# A minibinder against a serine protease

An arginine stands out on one strand of this serine protease, where the binder meets its side chain with a helix and its backbone with a strand. A hydrophobic patch lies nearby, and the target's C-terminal tail pairs with another strand of the 86-residue minibinder.

Target sequence: MAIIPDFFLNAVVALGIDGGDGKKHWIGTGFIVGRKEIDNPNLSTYYIITNKHVIEQQKYVYIRFNSLGGELVKDYRISLYDSMGVPMFSAHPHDKTDIIALQILPQTLINDKSIWGAFDLADHALTLEQMQNTGVNEGSLVYALGFPMDLVAPIKVPICRLGCISRVTDAFLLKKGTPIFLVDAQTFPGNSGGPIVSRPEHISIGGTPSNTSANLIGILSAYIPYRETLYSRQTGRDRMIQEENSGLTIVHPVDRIKEVVELEWARIETQKKAANNVATLPAPQATKEEVAV

Starting binder: GKLVPSSLLLKFKDGSSLYIKADVMTKDAKKAFIEAAKEFSKAIAKVTDEAEKQKLLNAFSDKLLEIQAKYYGNGKKLNFWHSTPQ

All structures here are computed, and every verdict on binding is a prediction drawn from a modeled interface, with nothing measured. Each mutant is made from the incumbent, the best design so far, and compared with it. Replacements always refer to the binder.

## The target's tail and the binder's helices and loops

S41D ranks far lower than the starting design. In the binder's first helix, S41 hydrogen-bonds to the backbone of V293, the target's last residue. With aspartate there, the model cannot place the binder reliably. A likely reason is that a carboxylate cannot donate the hydrogen bond that a hydroxyl can, and it brings negative charge to an already acidic tail.

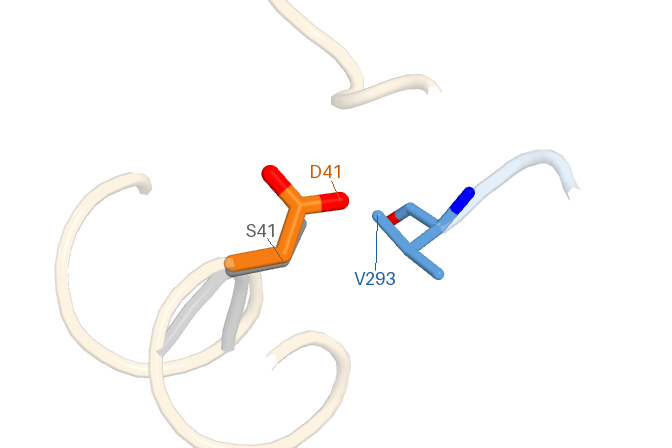
S41D, overlaid on the incumbent's pose near target V293, with the old side chain gray, the new one orange and target residues blue. The close-ups each come from a single predicted structure, whose polar contacts are dashed; the discussion ignores those that don't recur across predictions.

L3S comes out behind in the prediction. Neither side chain keeps a steady hold on the target from this N-terminal loop, and binder L10 even gains packing against target V293. The contacts do not explain the decline.

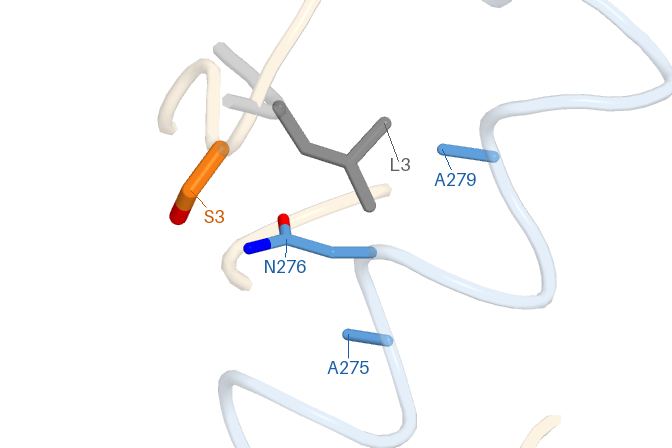
L3S, with target A275, N276 and A279.

D23N+D62N is expected to be a much weaker binder, and it yields no trustworthy complex. Binder D23 lies in a loop without a regular partner, while D62, in the second helix, hydrogen-bonds to target Y60. A neutral amide may accept that bond less well, but the two replacements cannot be judged separately here.

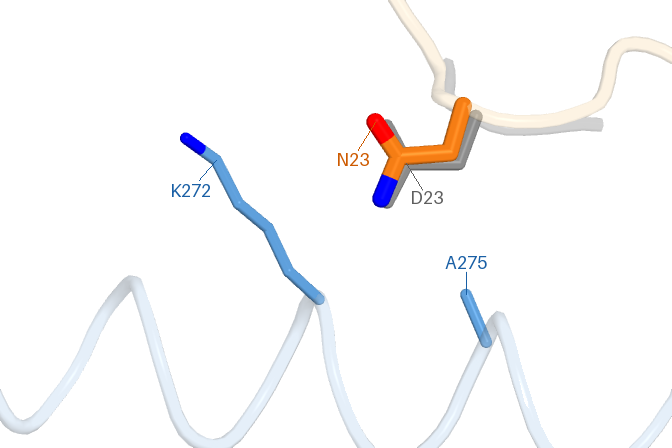
D23N, overlaid on the incumbent's pose, with target K272 and A275.

S7G is predicted to be severely damaging. S7 belongs to the binder's first strand and pairs through its backbone with target T287 and E289, whereas the mutant's placement is uncertain. Glycine retains the atoms for those bonds, so the cost plausibly comes from its flexibility, which makes a strand harder to hold in shape.

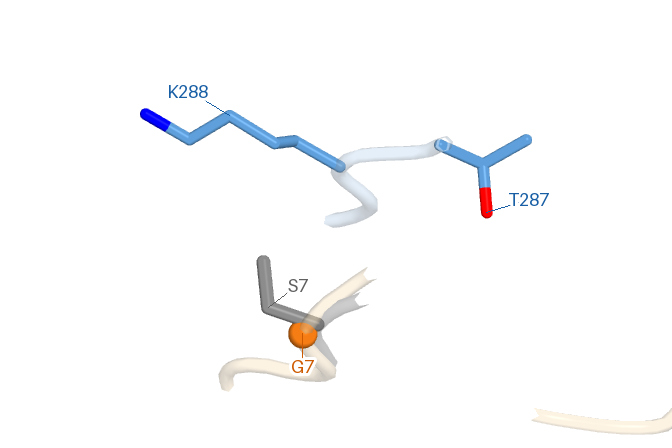
S7G, superimposed on the incumbent beside target T287 and K288.

By the model, I34F+N58R is far less likely to bind. Binder I34, in the first helix, rests against target V291. N58, in the second, lies against target Y60 and hydrogen-bonds with it and with target R77. No dependable arrangement emerges for the mutant. Phenylalanine could crowd the tail and arginine could repel R77, and either might be enough.

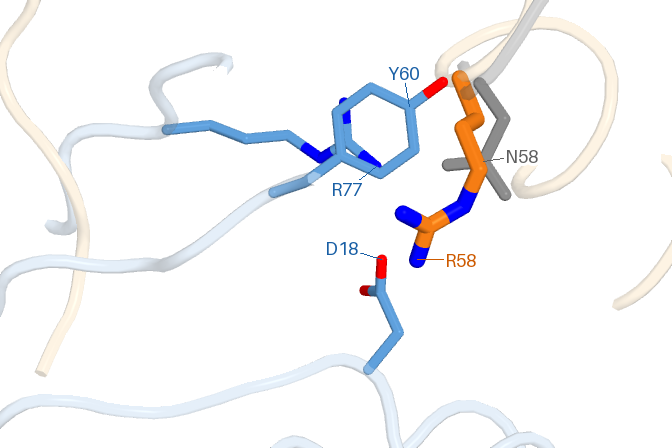
N58R, overlaid on the incumbent's pose among target D18, Y60 and R77.

A51I ranks much lower. Alanine in the second helix only grazes target G20, and isoleucine extends that faint touch to target D21 and G22. Elsewhere, binder W81 loses its packing against target I63. The branched side chain may suit the helix less well or nudge the interface, though such modest contact changes hardly account for so large a drop.

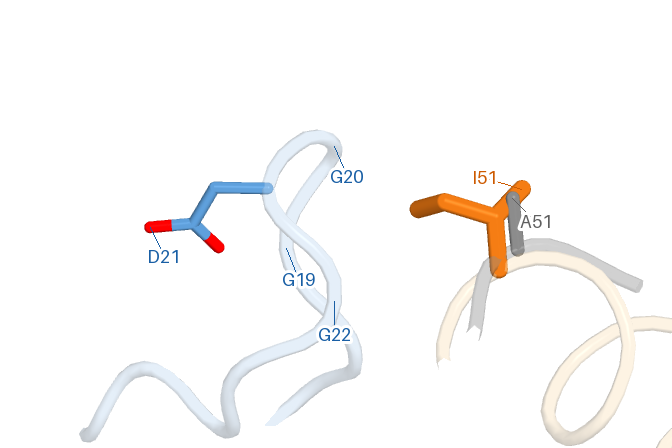
A51I beside target G19, G20, D21 and G22.

## The first strand and the tail's glutamates

L9A+N79E falls far behind in the prediction. Binder L9 pairs by its backbone with target E289 and V291 and lays its side chain against E290. N79, in the binder's third strand, touches target L105. The model finds no convincing fit for the mutant. Alanine removes packing surface and glutamate puts charge beside a hydrophobic residue, so both are suspects.

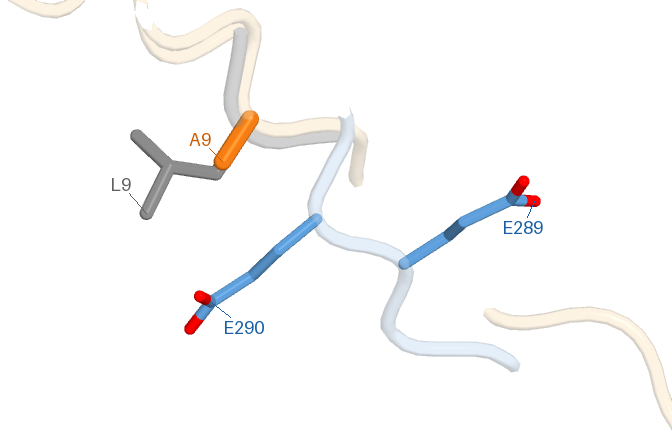
L9A, superimposed on the incumbent, with target E289 and E290.

With L8Q, the expected result is a far weaker binder. L8 sits in the first strand against target E289, and glutamine leaves the binding mode unresolved. Although a polar residue might seem a good neighbor for glutamate, leucine probably also supports the fold that presents this strand.

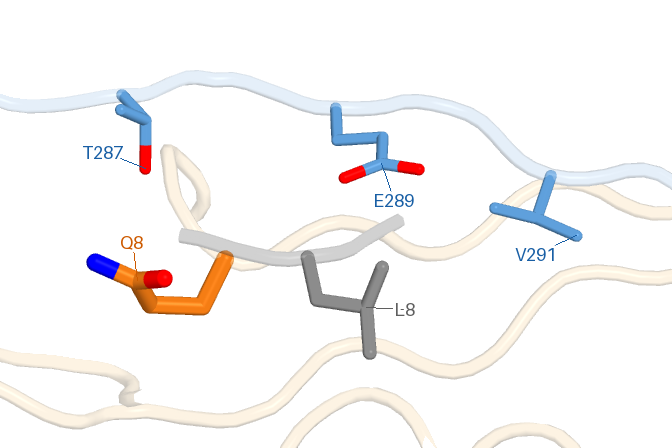
L8Q, overlaid on the incumbent's pose alongside target T287, E289 and V291.

L9I is predicted to be highly damaging. Isoleucine keeps the backbone bonds to target E289 and V291 and the packing against E290, and it adds contact with target K288. However, the binder shifts, separating its N79 from target L105 and its W81 from target T108. Branching close to the backbone may alter how the strand sits, at a cost to other parts of the interface.

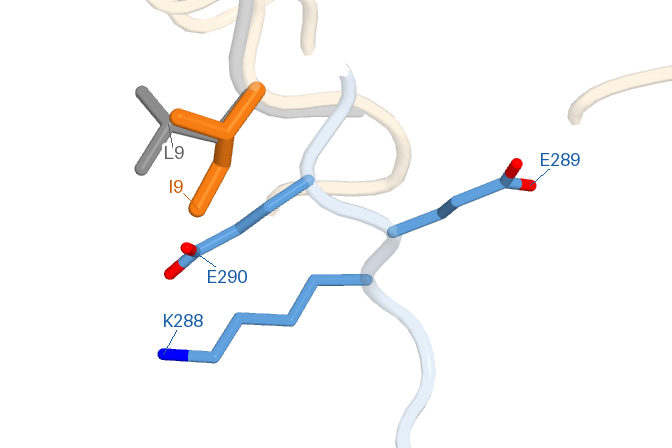
L9I near target K288, E289 and E290, with the old binder overlaid on the new pose.

K30Q ranks far below the incumbent, which is still the starting design. From the first helix, K30 lies against target E289 and forms a salt bridge with it. The glutamine mutant has no reliable placement. Since glutamine is also long and polar, the positive charge appears to be what matters.

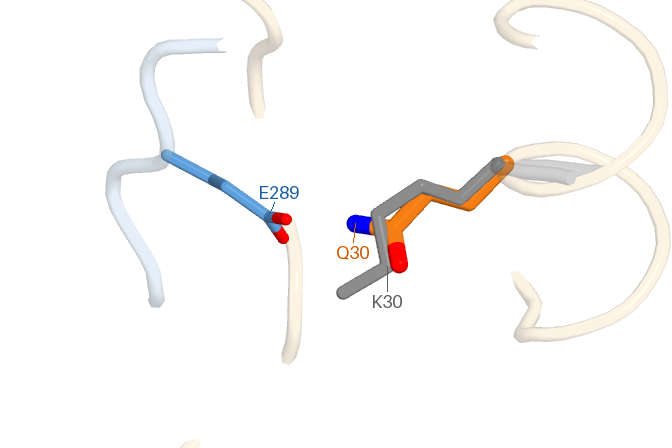
K30Q, superimposed on the incumbent opposite target E289.

## The second helix and the interface rim

Q54E comes out ahead in the prediction and becomes the incumbent. In the second helix, Q54 simply rests against target D18. Glutamate keeps that contact, forms a salt bridge with target R77, and both packs against and hydrogen-bonds to target Y62. These gains apparently outweigh having a like charge close to D18.

Other contacts adjust as well. Binder L10 meets target V293, binder S83 meets target K74, and binder K77 settles against target D82 while leaving the like-charged target R267. Binder L65 gives up its packing against target M88.

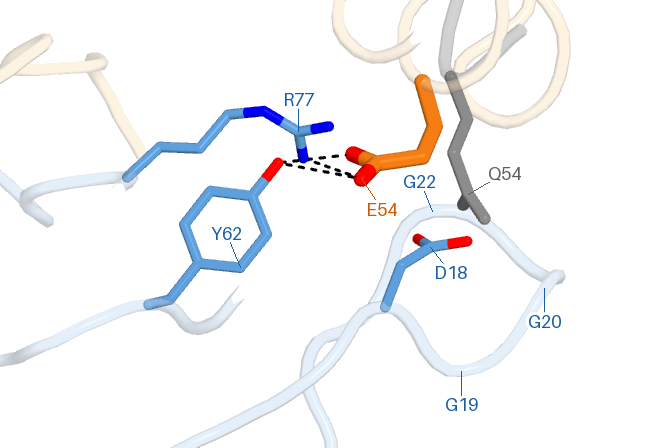
Q54E, with target D18, Y62, R77 and nearby glycines.

Built on the Q54E incumbent, A69R+N79Q is much less likely to bind, by the model. A69, in the second helix, only brushes target S83, and binder N79 now lightly touches target M88, Q103 and L105. The mutant's complex is too uncertain to read. There may be little room for longer side chains, but neither replacement is isolated.

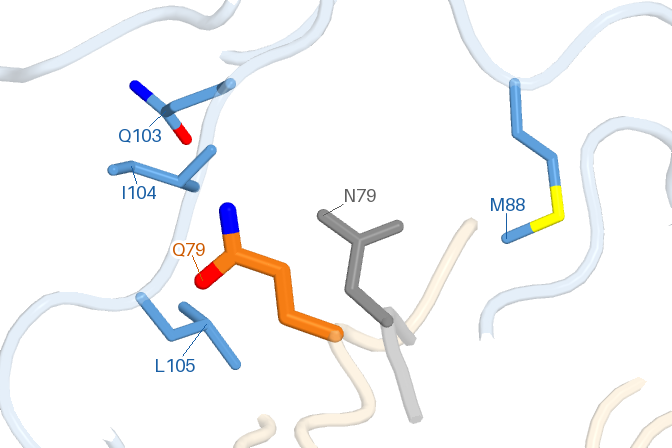
N79Q, overlaid on the incumbent's pose, with target M88, Q103, I104 and L105.

The prediction puts D23E+L78E far behind. Both positions are in binder loops, with D23 just reaching target K272 and L78 just reaching target M88, and the mutant has no well-defined bound position. Exchanging a hydrophobic leucine for a charge is the more drastic chemistry and might disturb the fold, although the pair leaves the cause open.

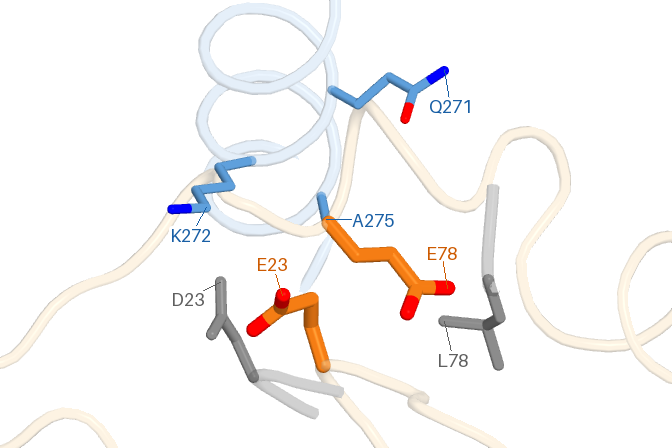
D23E+L78E, superimposed on the incumbent, with target Q271, K272 and A275.

Q68E is expected to be a much weaker binder. Q68, in the second helix, skims target D82 and M88, and with glutamate the model settles on no credible complex. Repulsion from D82 is a reasonable inference. Binder E54 also sits beside a target aspartate, but it has an arginine to pair with, and no such partner is evident here.

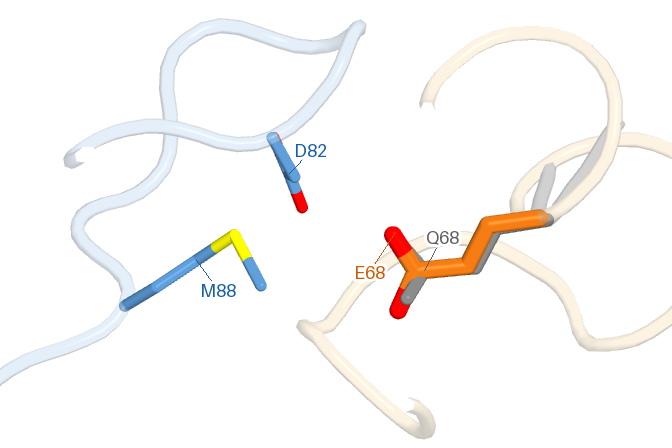
Q68E, overlaid on the incumbent's pose near target D82 and M88.

D23I ranks lower. Isoleucine turns the loop's faint touch on target K272 into real packing, and binder L65 regains target M88. In exchange, binder L10 loses target V291, and binder K77 loses both packing and a salt bridge with target D82. These losses, perhaps with the removal of an acid near K272, seem to outweigh the local gain.

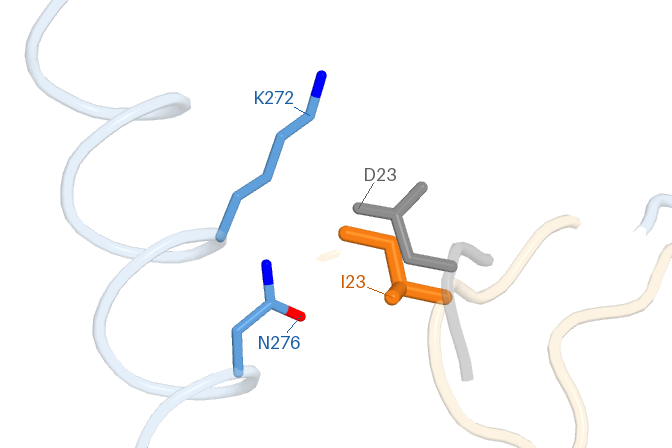
D23I beside target K272 and N276.

## The third strand

The model predicts N79D to be strongly damaging. Asparagine's light contacts with target M88, Q103 and L105 disappear, and aspartate finds no lasting partner. The binder moves, so that its E54 loses the bonds to target Y62 and R77 and its K77 leaves target D82. Every mutant that alters N79 ranks far lower, which suggests a preference for a small neutral side chain, though only this one tests the position alone.

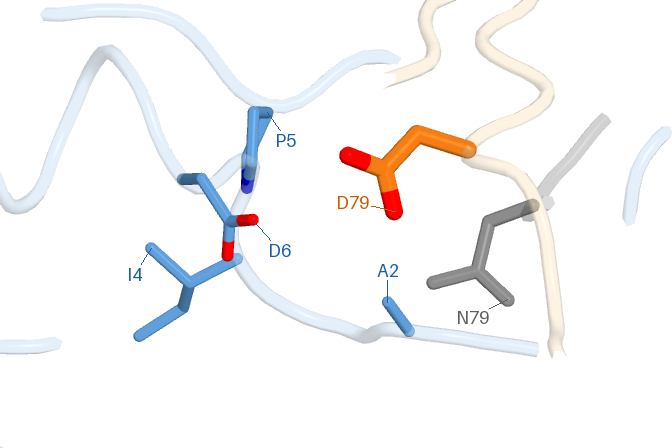
N79D with target A2, I4, P5 and D6, the old binder overlaid on the new pose.

H82Y+S83R is predicted to be advantageous and is carried forward. Tyrosine keeps the backbone pairing that binder H82 makes with target R77 and adds packing against that residue. Arginine preserves the contacts of binder S83 with target K74 and Y76, and reaches target D112 to form a salt bridge. A larger ring and a complementary charge could each help, but their shares are unknown.

Elsewhere, binder K21 gains packing against target L105, as does binder T84 against target Y62 and D75. Binder Q86 loses its contact with target R64 and its hydrogen bond to D75.

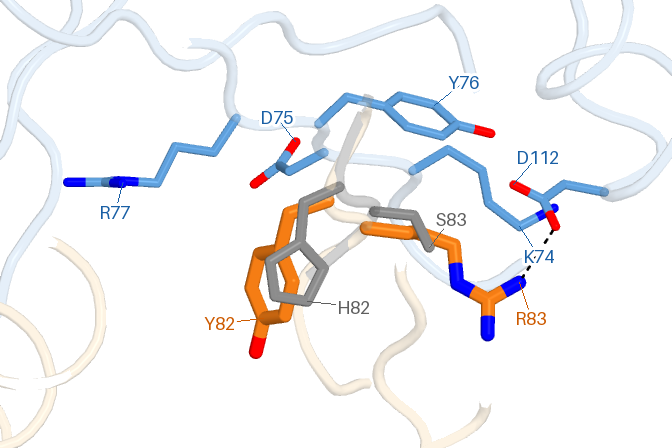
H82Y+S83R, with target K74, D75, Y76, R77 and D112.

## The whole interface

The best design overall is Q54E+H82Y+S83R, which ranks higher than the start and has a confidently predicted interface.

Final binder: GKLVPSSLLLKFKDGSSLYIKADVMTKDAKKAFIEAAKEFSKAIAKVTDEAEKEKLLNAFSDKLLEIQAKYYGNGKKLNFWYRTPQ

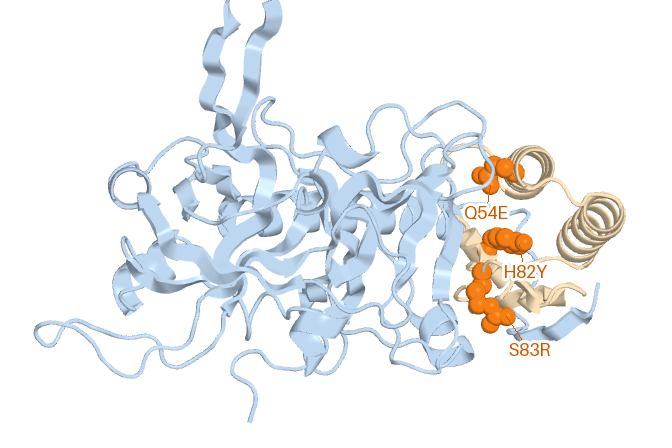
The final complex, with the target pale blue, the binder pale orange and the side chains of Q54E, H82Y and S83R as orange spheres.

Along the target's tail, the predictions favor a firm binder strand from S7 to K11, with leucines at positions 8 and 9. Binder K11 and K30 supply positive charges for target E290 and E289, while the hydroxyl of binder S41 bonds to the backbone of target V293.

On the body of the protease, they favor surrounding target R77 with an acid at binder position 54 and neutral hydrogen-bonding side chains at 58 and 61. Binder Y82 and R83, favored as a pair, add an aromatic ring by R77 and a long cation for target D112. Binder W81 occupies the hydrophobic patch around target I63, F65, Y76, I78 and I104, although no mutant tests it.

The predictions disfavor glycine at binder position 7, glutamine at 8 or 30, and isoleucine at 9, 23 or 51. They also disfavor acids at 41, 68 and 79, where the neighboring target residues offer no positive side chain. Added packing is not enough when established contacts are lost, and the new charges that the model favors each have an opposite charge within reach.